The target is a bacterial bifunctional 4-hydroxy-2-oxoglutarate aldolase/2-dehydro-3-deoxy-phosphogluconate aldolase. The site spans its N-terminal loop and helix, neighbouring loops and a strand, and its C-terminal tail.

Target sequence: MARFTRLEALVVMLRQGFVPLFHDPDPDRASKALHAVAAGGGRTLEFTHRGDGAYEVFLELERVCQRELPHVVLGAGSVPDAETASLYLNAGASFVVSSTLDPDVARVCNRRKVGYLPGCATPTEIARAEELGAEIVKVFPGGAAGGPELIRSVLGPSRWSRLMPTGGVAPTTDSLSAWFDAGAACVGLGSQLLPSNELAEGHWQAITDRVAATARLVTECRPRPAEEWS

Starting nanobody: QVQLVESGGGLVQPGGSLRLSCAASGSIYSIVDMGWYRQAPGEQRESVASMFSSGITDYADSVKGRFTISRDNAKNTVALQMNSLKPEDTAVYYCHALDVPGLIMRDYWGQGTQVTVSS

Backbone model:
Amino acid sequence: MARFTRLEALVVMLRQGFVPLFHDPDPDRASKALHAVAAGGGRTLEFTHRGDGAYEVFLELERVCQRELPHVVLGAGSVPDAETASLYLNAGASFVVSSTLDPDVARVCNRRKVGYLPGCATPTEIARAEELGAEIVKVFPGGAAGGPELIRSVLGPSRWSRLMPTGGVAPTTDSLSAWFDAGAACVGLGSQLLPSNELAEGHWQAITDRVAATARLVTECRPRPAEEWS
Amino acid sequence: QVQLVESGGGLVQPGGSLRLSCAASGSIYSIVDMGWYRQAPGEQRESVASMFSSGITDYADSVKGRFTISRDNAKNTVALQMNSLKPEDTAVYYCHALDVPGLIMRDYWGQGTQVTVSS
Repeated sequence: MARFTRLEALVVMLRQGFVPLFHDPDPDRASKALHAVAAGGGRTLEFTHRGDGAYEVFLELERVCQRELPHVVLGAGSVPDAETASLYLNAGASFVVSSTLDPDVARVCNRRKVGYLPGCATPTEIARAEELGAEIVKVFPGGAAGGPELIRSVLGPSRWSRLMPTGGVAPTTDSLSAWFDAGAACVGLGSQLLPSNELAEGHWQAITDRVAATARLVTECRPRPAEEWS
Repeated sequence: QVQLVESGGGLVQPGGSLRLSCAASGSIYSIVDMGWYRQAPGEQRESVASMFSSGITDYADSVKGRFTISRDNAKNTVALQMNSLKPEDTAVYYCHALDVPGLIMRDYWGQGTQVTVSS
């Protein structure tokens, strides 16, 4: 069972404004990456399902979250079908991400009241994802599908949409301001935030520092509503 | 609009205890998160402890093992039990609530209550 309700997980994603994502087949390195992200102020993490051993690594990450990092929203990414989604839902995934829209994945996530963030590249796919109950739709591959102009174009007629571009997003002022000015609700950040060489070589402080810097940039690049005081 | 009313602050000697309480009232939709922040003179406001309606908690490292947050979802109240207080815990403590009508996030803050830890 997920540690967070669907509403709680979505709120954390939208407030944080970015979702780090990575894969590592070694559970010790993956656990250290999780700790490095959390130490930088990251409140979300997507672990991508790449290869047969990914599920065992996810189980260890979920145990680490339960014991040491209960405030981290851990989700599974690159989930290709409902059977695989069901495994990660049973493991306690607080959200599920796919690179494509799969209605059967949406169905099993909806039955478990867990957020599904399907990858979509066109307005028709985004509309279909929303019909299936997606509250945040991943725009993937973000840059190749049209970049910030695609986000702006979709939000013209569909102002209710919450879009998370992933792929072609960098943890830099120029990149983040372009995406958030276009109206992105949050962003997915992969190898430019968590480079494979740093994961392999154990450069945890560099990852922590980059996550912290990214959190500051996201806050600066997004408008915030006025706070209510008693 | 949501109003937050805090109580329980005061002056205490090092090693002492205080209990802060906060109640939310007004036009409440769905309070997803409640908690406590603090601000010492000349410093930025920092998170102390928070609790989601599901019971998930988050504590600042400086207070782990000494402070305990609790929440009553039916009454929309949150409490902070502060034990083994240190002079560095001296601050104004603010109750915070996050109300979420339709994924629109509204942060509410109390007026603050002073906690002073001094010989």

All structures and binding outcomes here are computed, and none has been measured. Numbering is sequential along each chain, without an antibody scheme. Target residues are marked as such, and all others belong to the binder. Each candidate is made from the running best, initially the starting nanobody.

## Candidate 1

In CDR2, F52 rests on target F4, E8 and V12, and D58 forms a salt bridge with target R43. In CDR3, L98 touches target R15, and V100 touches target L7 and V11. Does F52→W/D58→R/L98→Y/V100→M leave binding unchanged?

Prediction: No, binding drops sharply, and no reliable pose emerges. Larger side chains may crowd the helix, and R58 could repel target R43, but these effects cannot be separated.

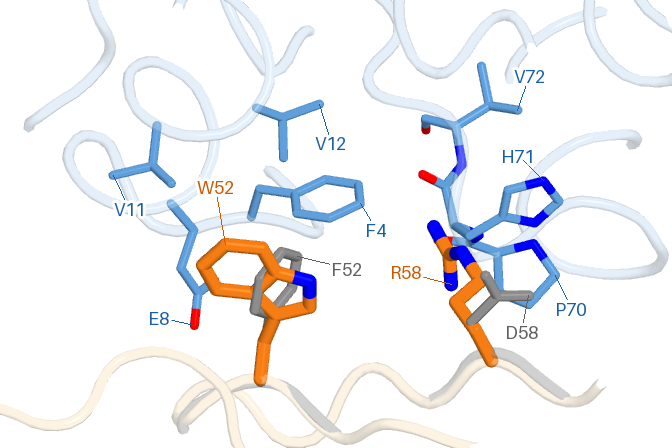
F52→W/D58→R overlaid on the earlier pose near target F4, E8, V12 and H71, with old side chains gray, new ones orange and target residues blue. The close-ups each come from a single predicted structure, whose polar contacts are dashed; some don't hold up in repeat predictions, and the text doesn't count them.

## Candidate 2

L103 in CDR3 nestles among target L7, L10, L14, E135 and R162. Is the L103→N variant a tighter or a looser binder?

Prediction: Much looser, with no dependable placement. A polar amide probably cannot replace leucine's hydrophobic contact with the target's leucines.

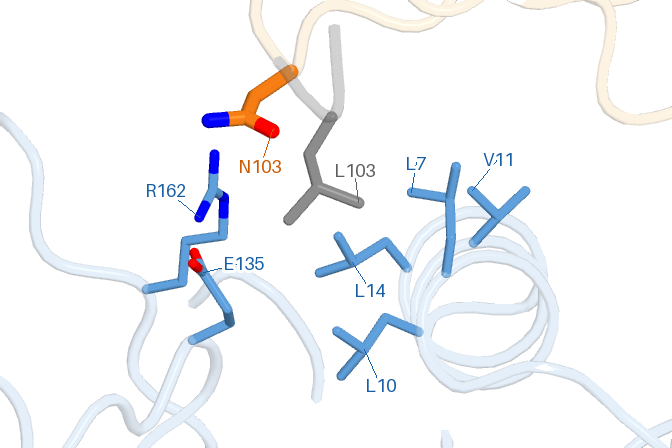
L103→N overlaid on the earlier pose, among target L7, L10, L14, E135 and R162.

## Candidate 3

S54 in CDR2 hydrogen-bonds to target E8 through both backbone and side chain, while V100 lies against target L7 and V11. Does S54→N/V100→P give the target a stronger partner?

Prediction: No, a far weaker one, whose pose is uncertain. Asparagine may disturb the hydrogen bonds, or proline may distort CDR3.

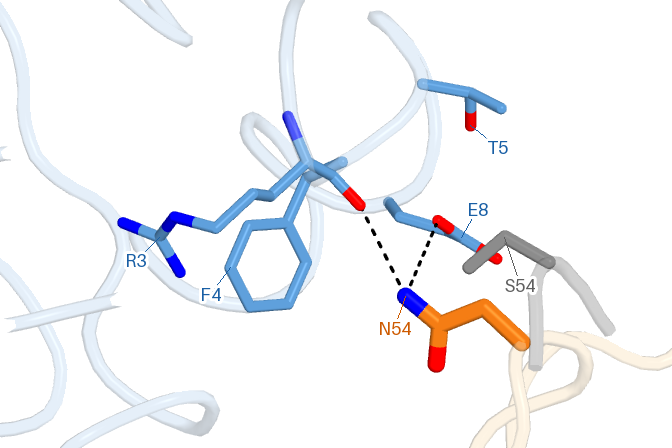
S54→N beside target R3, F4, T5 and E8.

## Candidate 4

S30 in CDR1 grazes target L7, and S53 in CDR2 hydrogen-bonds to target E8. In CDR3, M105 covers target V11, L14 and R15, while R106 has no lasting contact. Is S30→I/S53→T/M105→S/R106→K likely to strengthen binding?

Prediction: No, it probably weakens it greatly. I30 meets target L7, T53 bonds to target E8 through its backbone, and K106 stays free. S105 hydrogen-bonds to target R15 but gives up methionine's packing, a plausible cause, although some framework contacts with the target's tail also disappear.

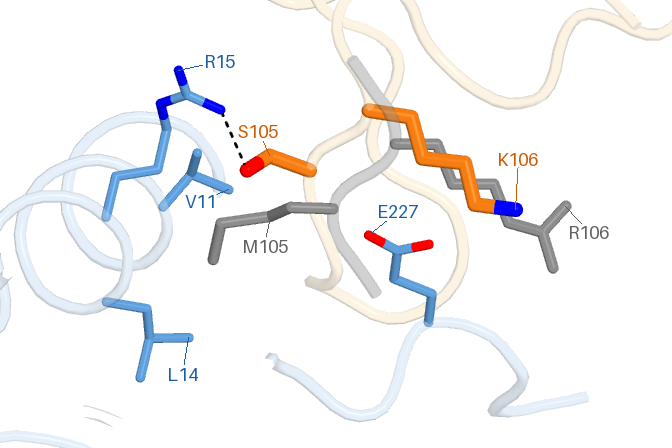
M105→S/R106→K near target V11, L14, R15 and E227.

## Candidate 5

P101 in CDR3 makes no steady contact with the target. Does P101→R leave binding unchanged?

Prediction: No, binding goes up, and R101 is carried forward. The contacts do not explain this: R101 also lacks a steady partner, and framework L4, R45 and Y94 lose hold of the target's tail. Removing proline may let the loop settle differently.

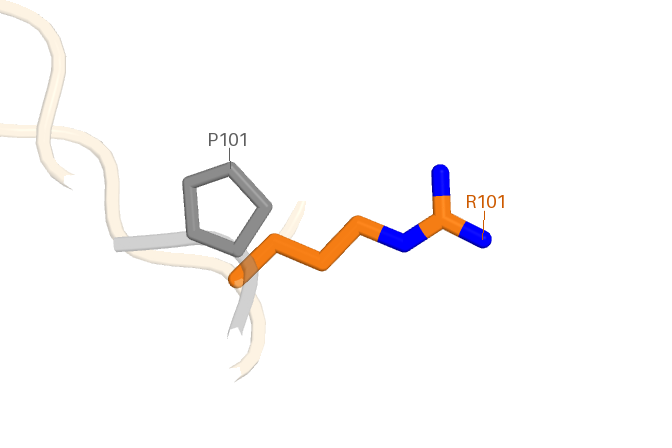
P101→R, with no target residue close enough to be drawn.

## Candidate 6

F52 lays its ring against target F4, E8 and V12. Relative to the running best, does F52→E bind more tightly or more loosely?

Prediction: Far more loosely, with no trustworthy pose. Glutamate removes the aromatic surface and would bring a negative charge near target E8, both probably costly.

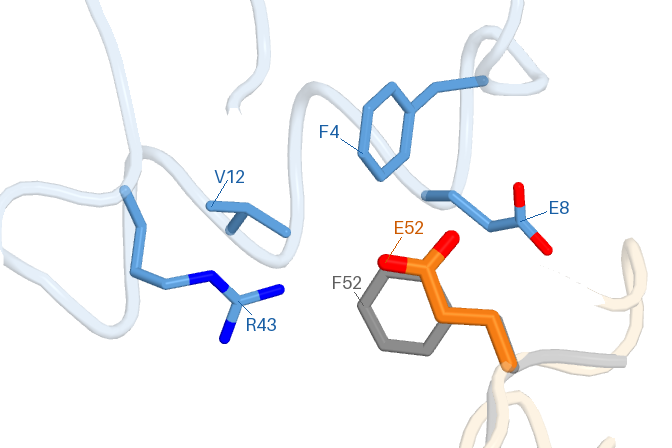
F52→E overlaid on the earlier pose, near target F4, E8, V12 and R43.

## Candidate 7

S54 is hydrogen-bonded to target E8. Does S54→H make a stronger partner than the running best?

Prediction: No, a much weaker one. Yet H54 still bonds to target E8, packs against it and target F4, and bonds to the backbone of target R3. Only the bond from its own backbone is missing, so the contacts hardly explain so large a drop.

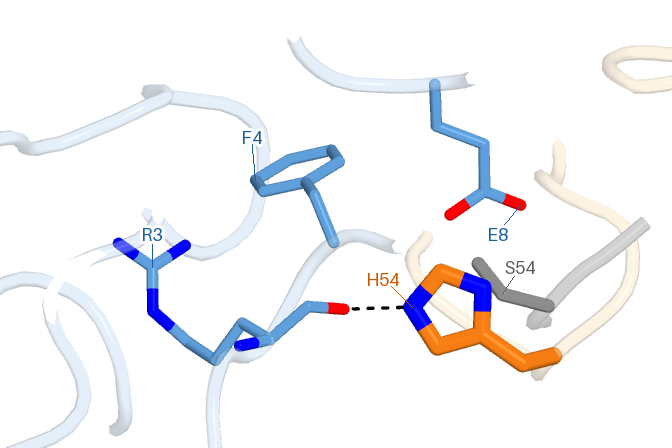
S54→H beside target R3, F4 and E8.

## Candidate 8

L98 touches target R15, and the backbone of G102 bonds to target R162. L103 and M105 together cover target L7, L10, V11 and L14. Is L98→F/G102→N/L103→W/M105→L likely to strengthen binding?

Prediction: No, it probably weakens it severely. The pose shifts: F98 and L105 both touch target V11, N102 is unengaged, and W103 takes over the bond to target R162 but misses target L10 and L14. D107 loses its salt bridge to target R15, although D33 gains one. The added bulk may keep CDR3 from seating as before.

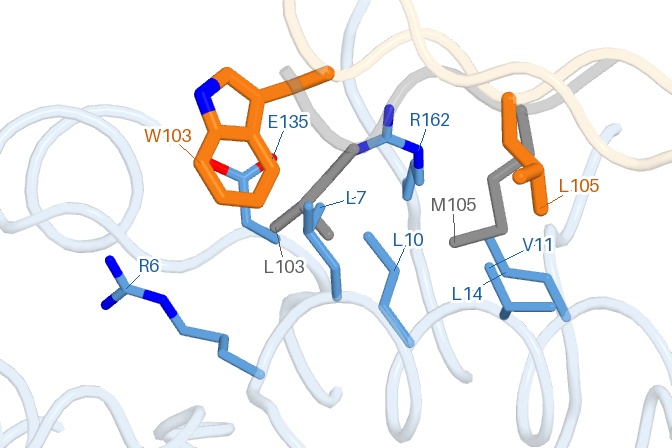
L103→W/M105→L near target L7, L10, V11 and L14, with the old binder overlaid on the new pose.

## Candidate 9

S30 only brushes target L7, and I104 in CDR3 has no stable partner. Does S30→I/I104→R leave binding unchanged?

Prediction: No, binding improves, and both replacements join the running best. I30 packs against target L7, while R104 forms a salt bridge with target E227 and, along with Y29, contacts target W229. Hydrophobic contact on the helix and positive charge at the acidic tail could each contribute.

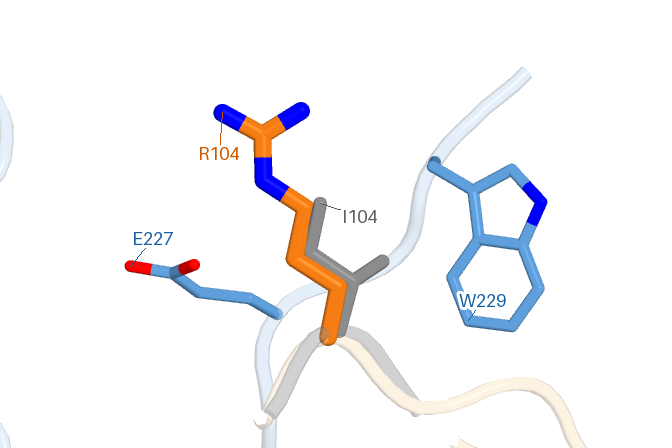
I104→R beside target E227 and W229.

## Candidate 10

S54 bonds to target E8, and L103 sits against target L7, L10 and L14. Is the S54→F/L103→F variant a tighter or a looser binder?

Prediction: Much looser, and it cannot be placed with confidence. F54 has no hydroxyl to offer, and F103 may be the wrong shape for its pocket; either could be responsible.

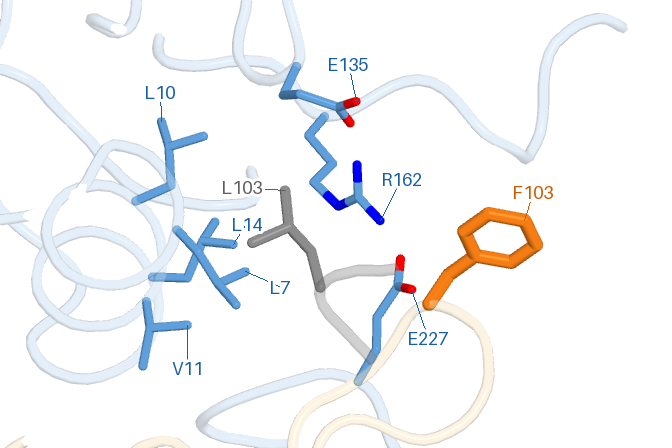
L103→F overlaid on the earlier pose, among target L7, L10, L14 and R162.

## Candidate 11

D107 in CDR3 forms a salt bridge with target R15. Does D107→Q give the target a stronger partner?

Prediction: No, a weaker one. Neutral Q107 only skims target R15 and E227. The lost charge pair probably matters, even though D58 regains its bridge to target R43.

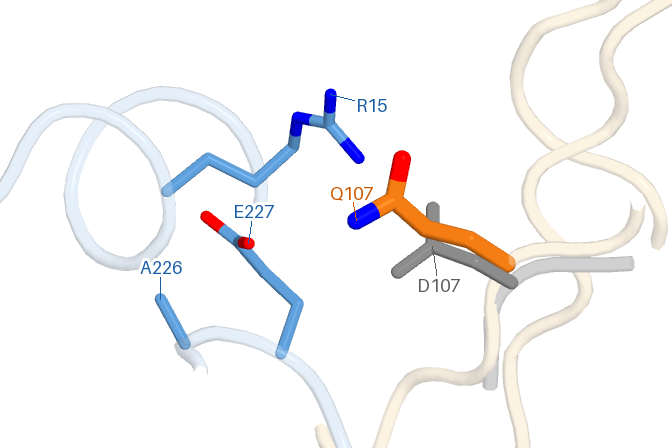
D107→Q near target R15, A226 and E227.

## Candidate 12

In the running best, I56 in CDR2 touches target F4, and D99 in CDR3 touches target W229. Is I56→V/D99→T likely to strengthen binding?

Prediction: No, it probably weakens it. V56 keeps its contact, but T99 leaves the tail and V100 trades target V11 for target L7. This suggests a disturbed CDR3, without isolating the cause.

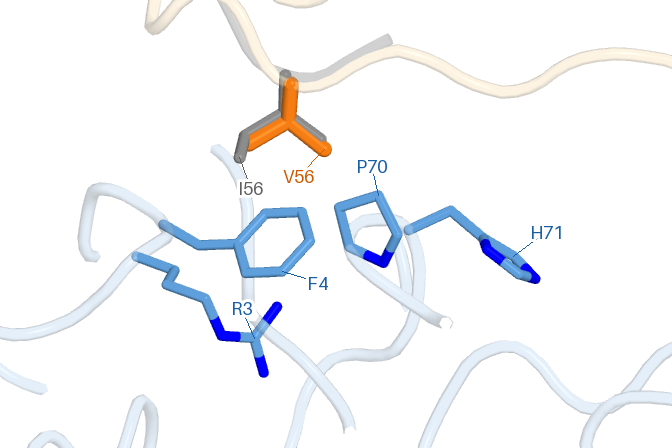
I56→V near target R3, F4, P70 and H71.

## Candidate 13

F52 contacts target F4, E8 and V12, and R101 now lies against target W229. Does F52→D/R101→Q leave binding unchanged?

Prediction: No, binding falls steeply, and the pose is unresolved. The earlier glutamate result makes an acid at position 52 the likely culprit, though Q101 may contribute.

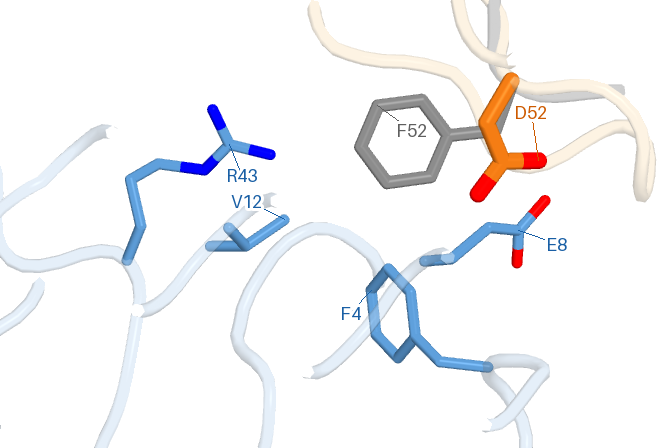
F52→D overlaid on the earlier pose, near target F4, E8, V12 and R43.

## Candidate 14

S53 and S54 bond to target E8, I56 touches target F4, and R106 now touches target W229. Does S53→T/S54→R/I56→V/R106→K bind more tightly or more loosely than the running best?

Prediction: More tightly, and all four replacements are kept. T53 packs against target E8 and bonds to it through backbone and side chain. R54 stretches along target M1, R3, F4 and T5, bonding to the backbone of target A2 and F4. V56 meets target R3, F4 and P70, while K106 contacts target E228 and bonds to the backbone of target W229. T53 may secure the glutamate while R54 reaches further, but no single replacement can be credited.

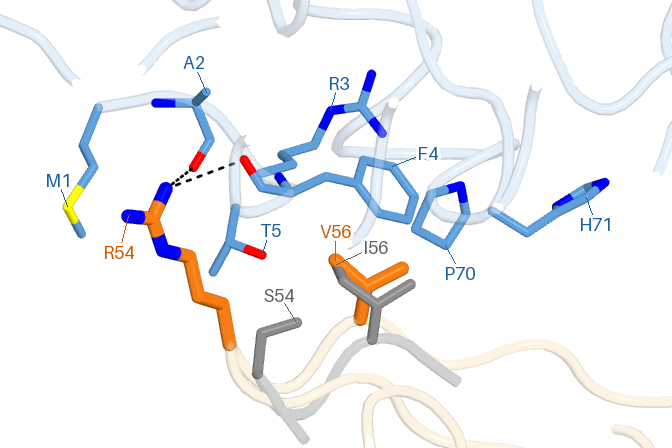
S54→R/I56→V beside target M1 through T5, P70 and H71.

## Candidate 15

R101 rests on target W229, and L103 occupies the leucine-lined pocket beside target R162. Does R101→L/L103→R make a stronger partner?

Prediction: No, a far weaker one. L101 loses the tail, and R104 loses its bridge to target E227. R103 abandons the leucines for target W160, close to the like charge of target R162. A hydrophobic pocket probably suits arginine poorly, though both replacements may hurt.

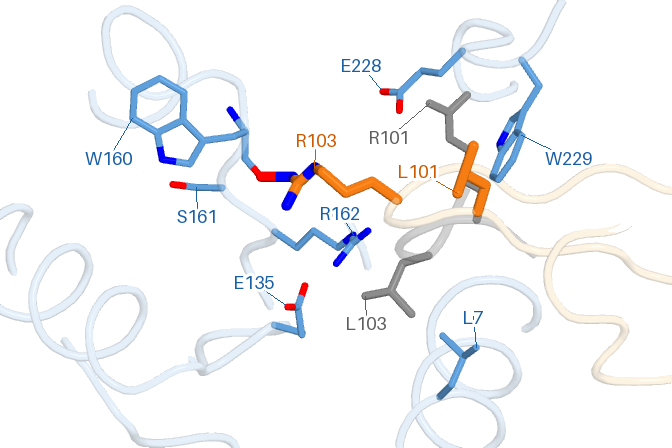
R101→L/L103→R near target L7, W160, R162 and W229.

## Candidate 16

V56 touches target R3, F4 and P70, and the backbone of G102 bonds to target R162. Is V56→I/G102→S likely to strengthen binding?

Prediction: No, it probably weakens it. Both positions keep their contacts, but R54 loses its bond to target F4, R104 its bridge to target E227, and M105 its contact with target A226. Slightly larger residues may nudge their loops out of place.

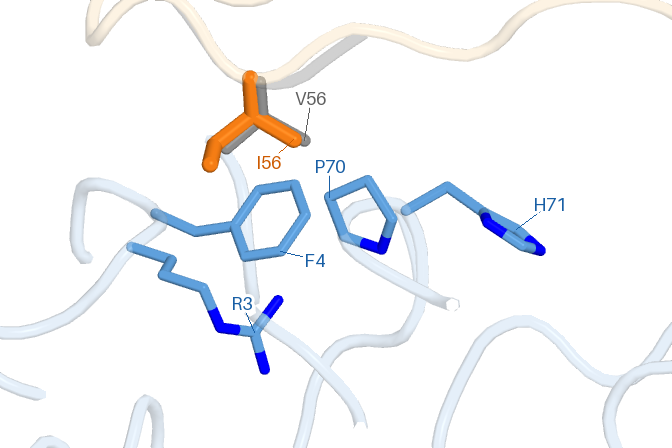
V56→I near target R3, F4, P70 and H71.

## Candidate 17

F52 still sits against target F4, E8 and V12. Does F52→I leave binding unchanged?

Prediction: No, binding drops sharply, leaving no credible pose. Isoleucine is hydrophobic too, so this spot seems to need phenylalanine's flat ring as well as its nonpolar character.

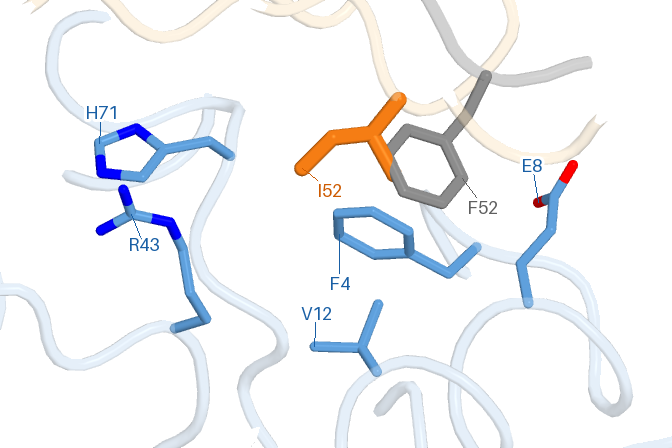
F52→I near target F4, E8, V12, R43 and H71.

## What the target wants

The best design overall is candidate 14, carrying S30→I/S53→T/S54→R/I56→V/P101→R/I104→R/R106→K. It is predicted to bind far better than the starting nanobody, with a confidently modelled interface.

Final sequence: QVQLVESGGGLVQPGGSLRLSCAASGSIYIIVDMGWYRQAPGEQRESVASMFTRGVTDYADSVKGRFTISRDNAKNTVALQMNSLKPEDTAVYYCHALDVRGLRMKDYWGQGTQVTVSS

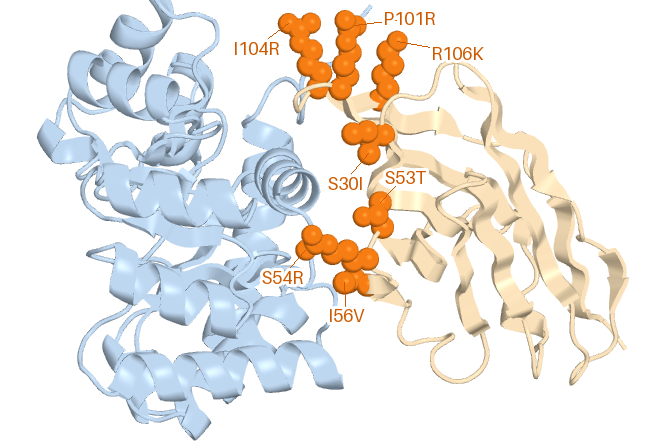
The whole final complex, with the target pale blue, the binder pale orange and side chains that differ from the start as orange spheres.

The predictions favor well-fitted hydrophobic side chains along the target's N-terminal helix, above all F52 against target F4, E8 and V12, and L103 among target L7, L10 and L14. I30, V100 and M105 extend that surface. In CDR2, they favor T53 bonding to target E8, R54 along the target's N-terminal backbone and a small hydrophobic V56, a combination supported only as a group with K106.

In CDR3, they favor complementary charges: acidic D107 for target R15, and basic R101, R104 and K106 along the tail at target E227, E228 and W229. G102 supplies a backbone bond to target R162.

The predictions argue against acidic or branched aliphatic residues at 52, histidine at 54, asparagine at 103 and neutralizing D107. With less certainty, because other replacements came along, they also disfavor bulky or charged residues at 103, serine at 105, and replacing D99 or G102.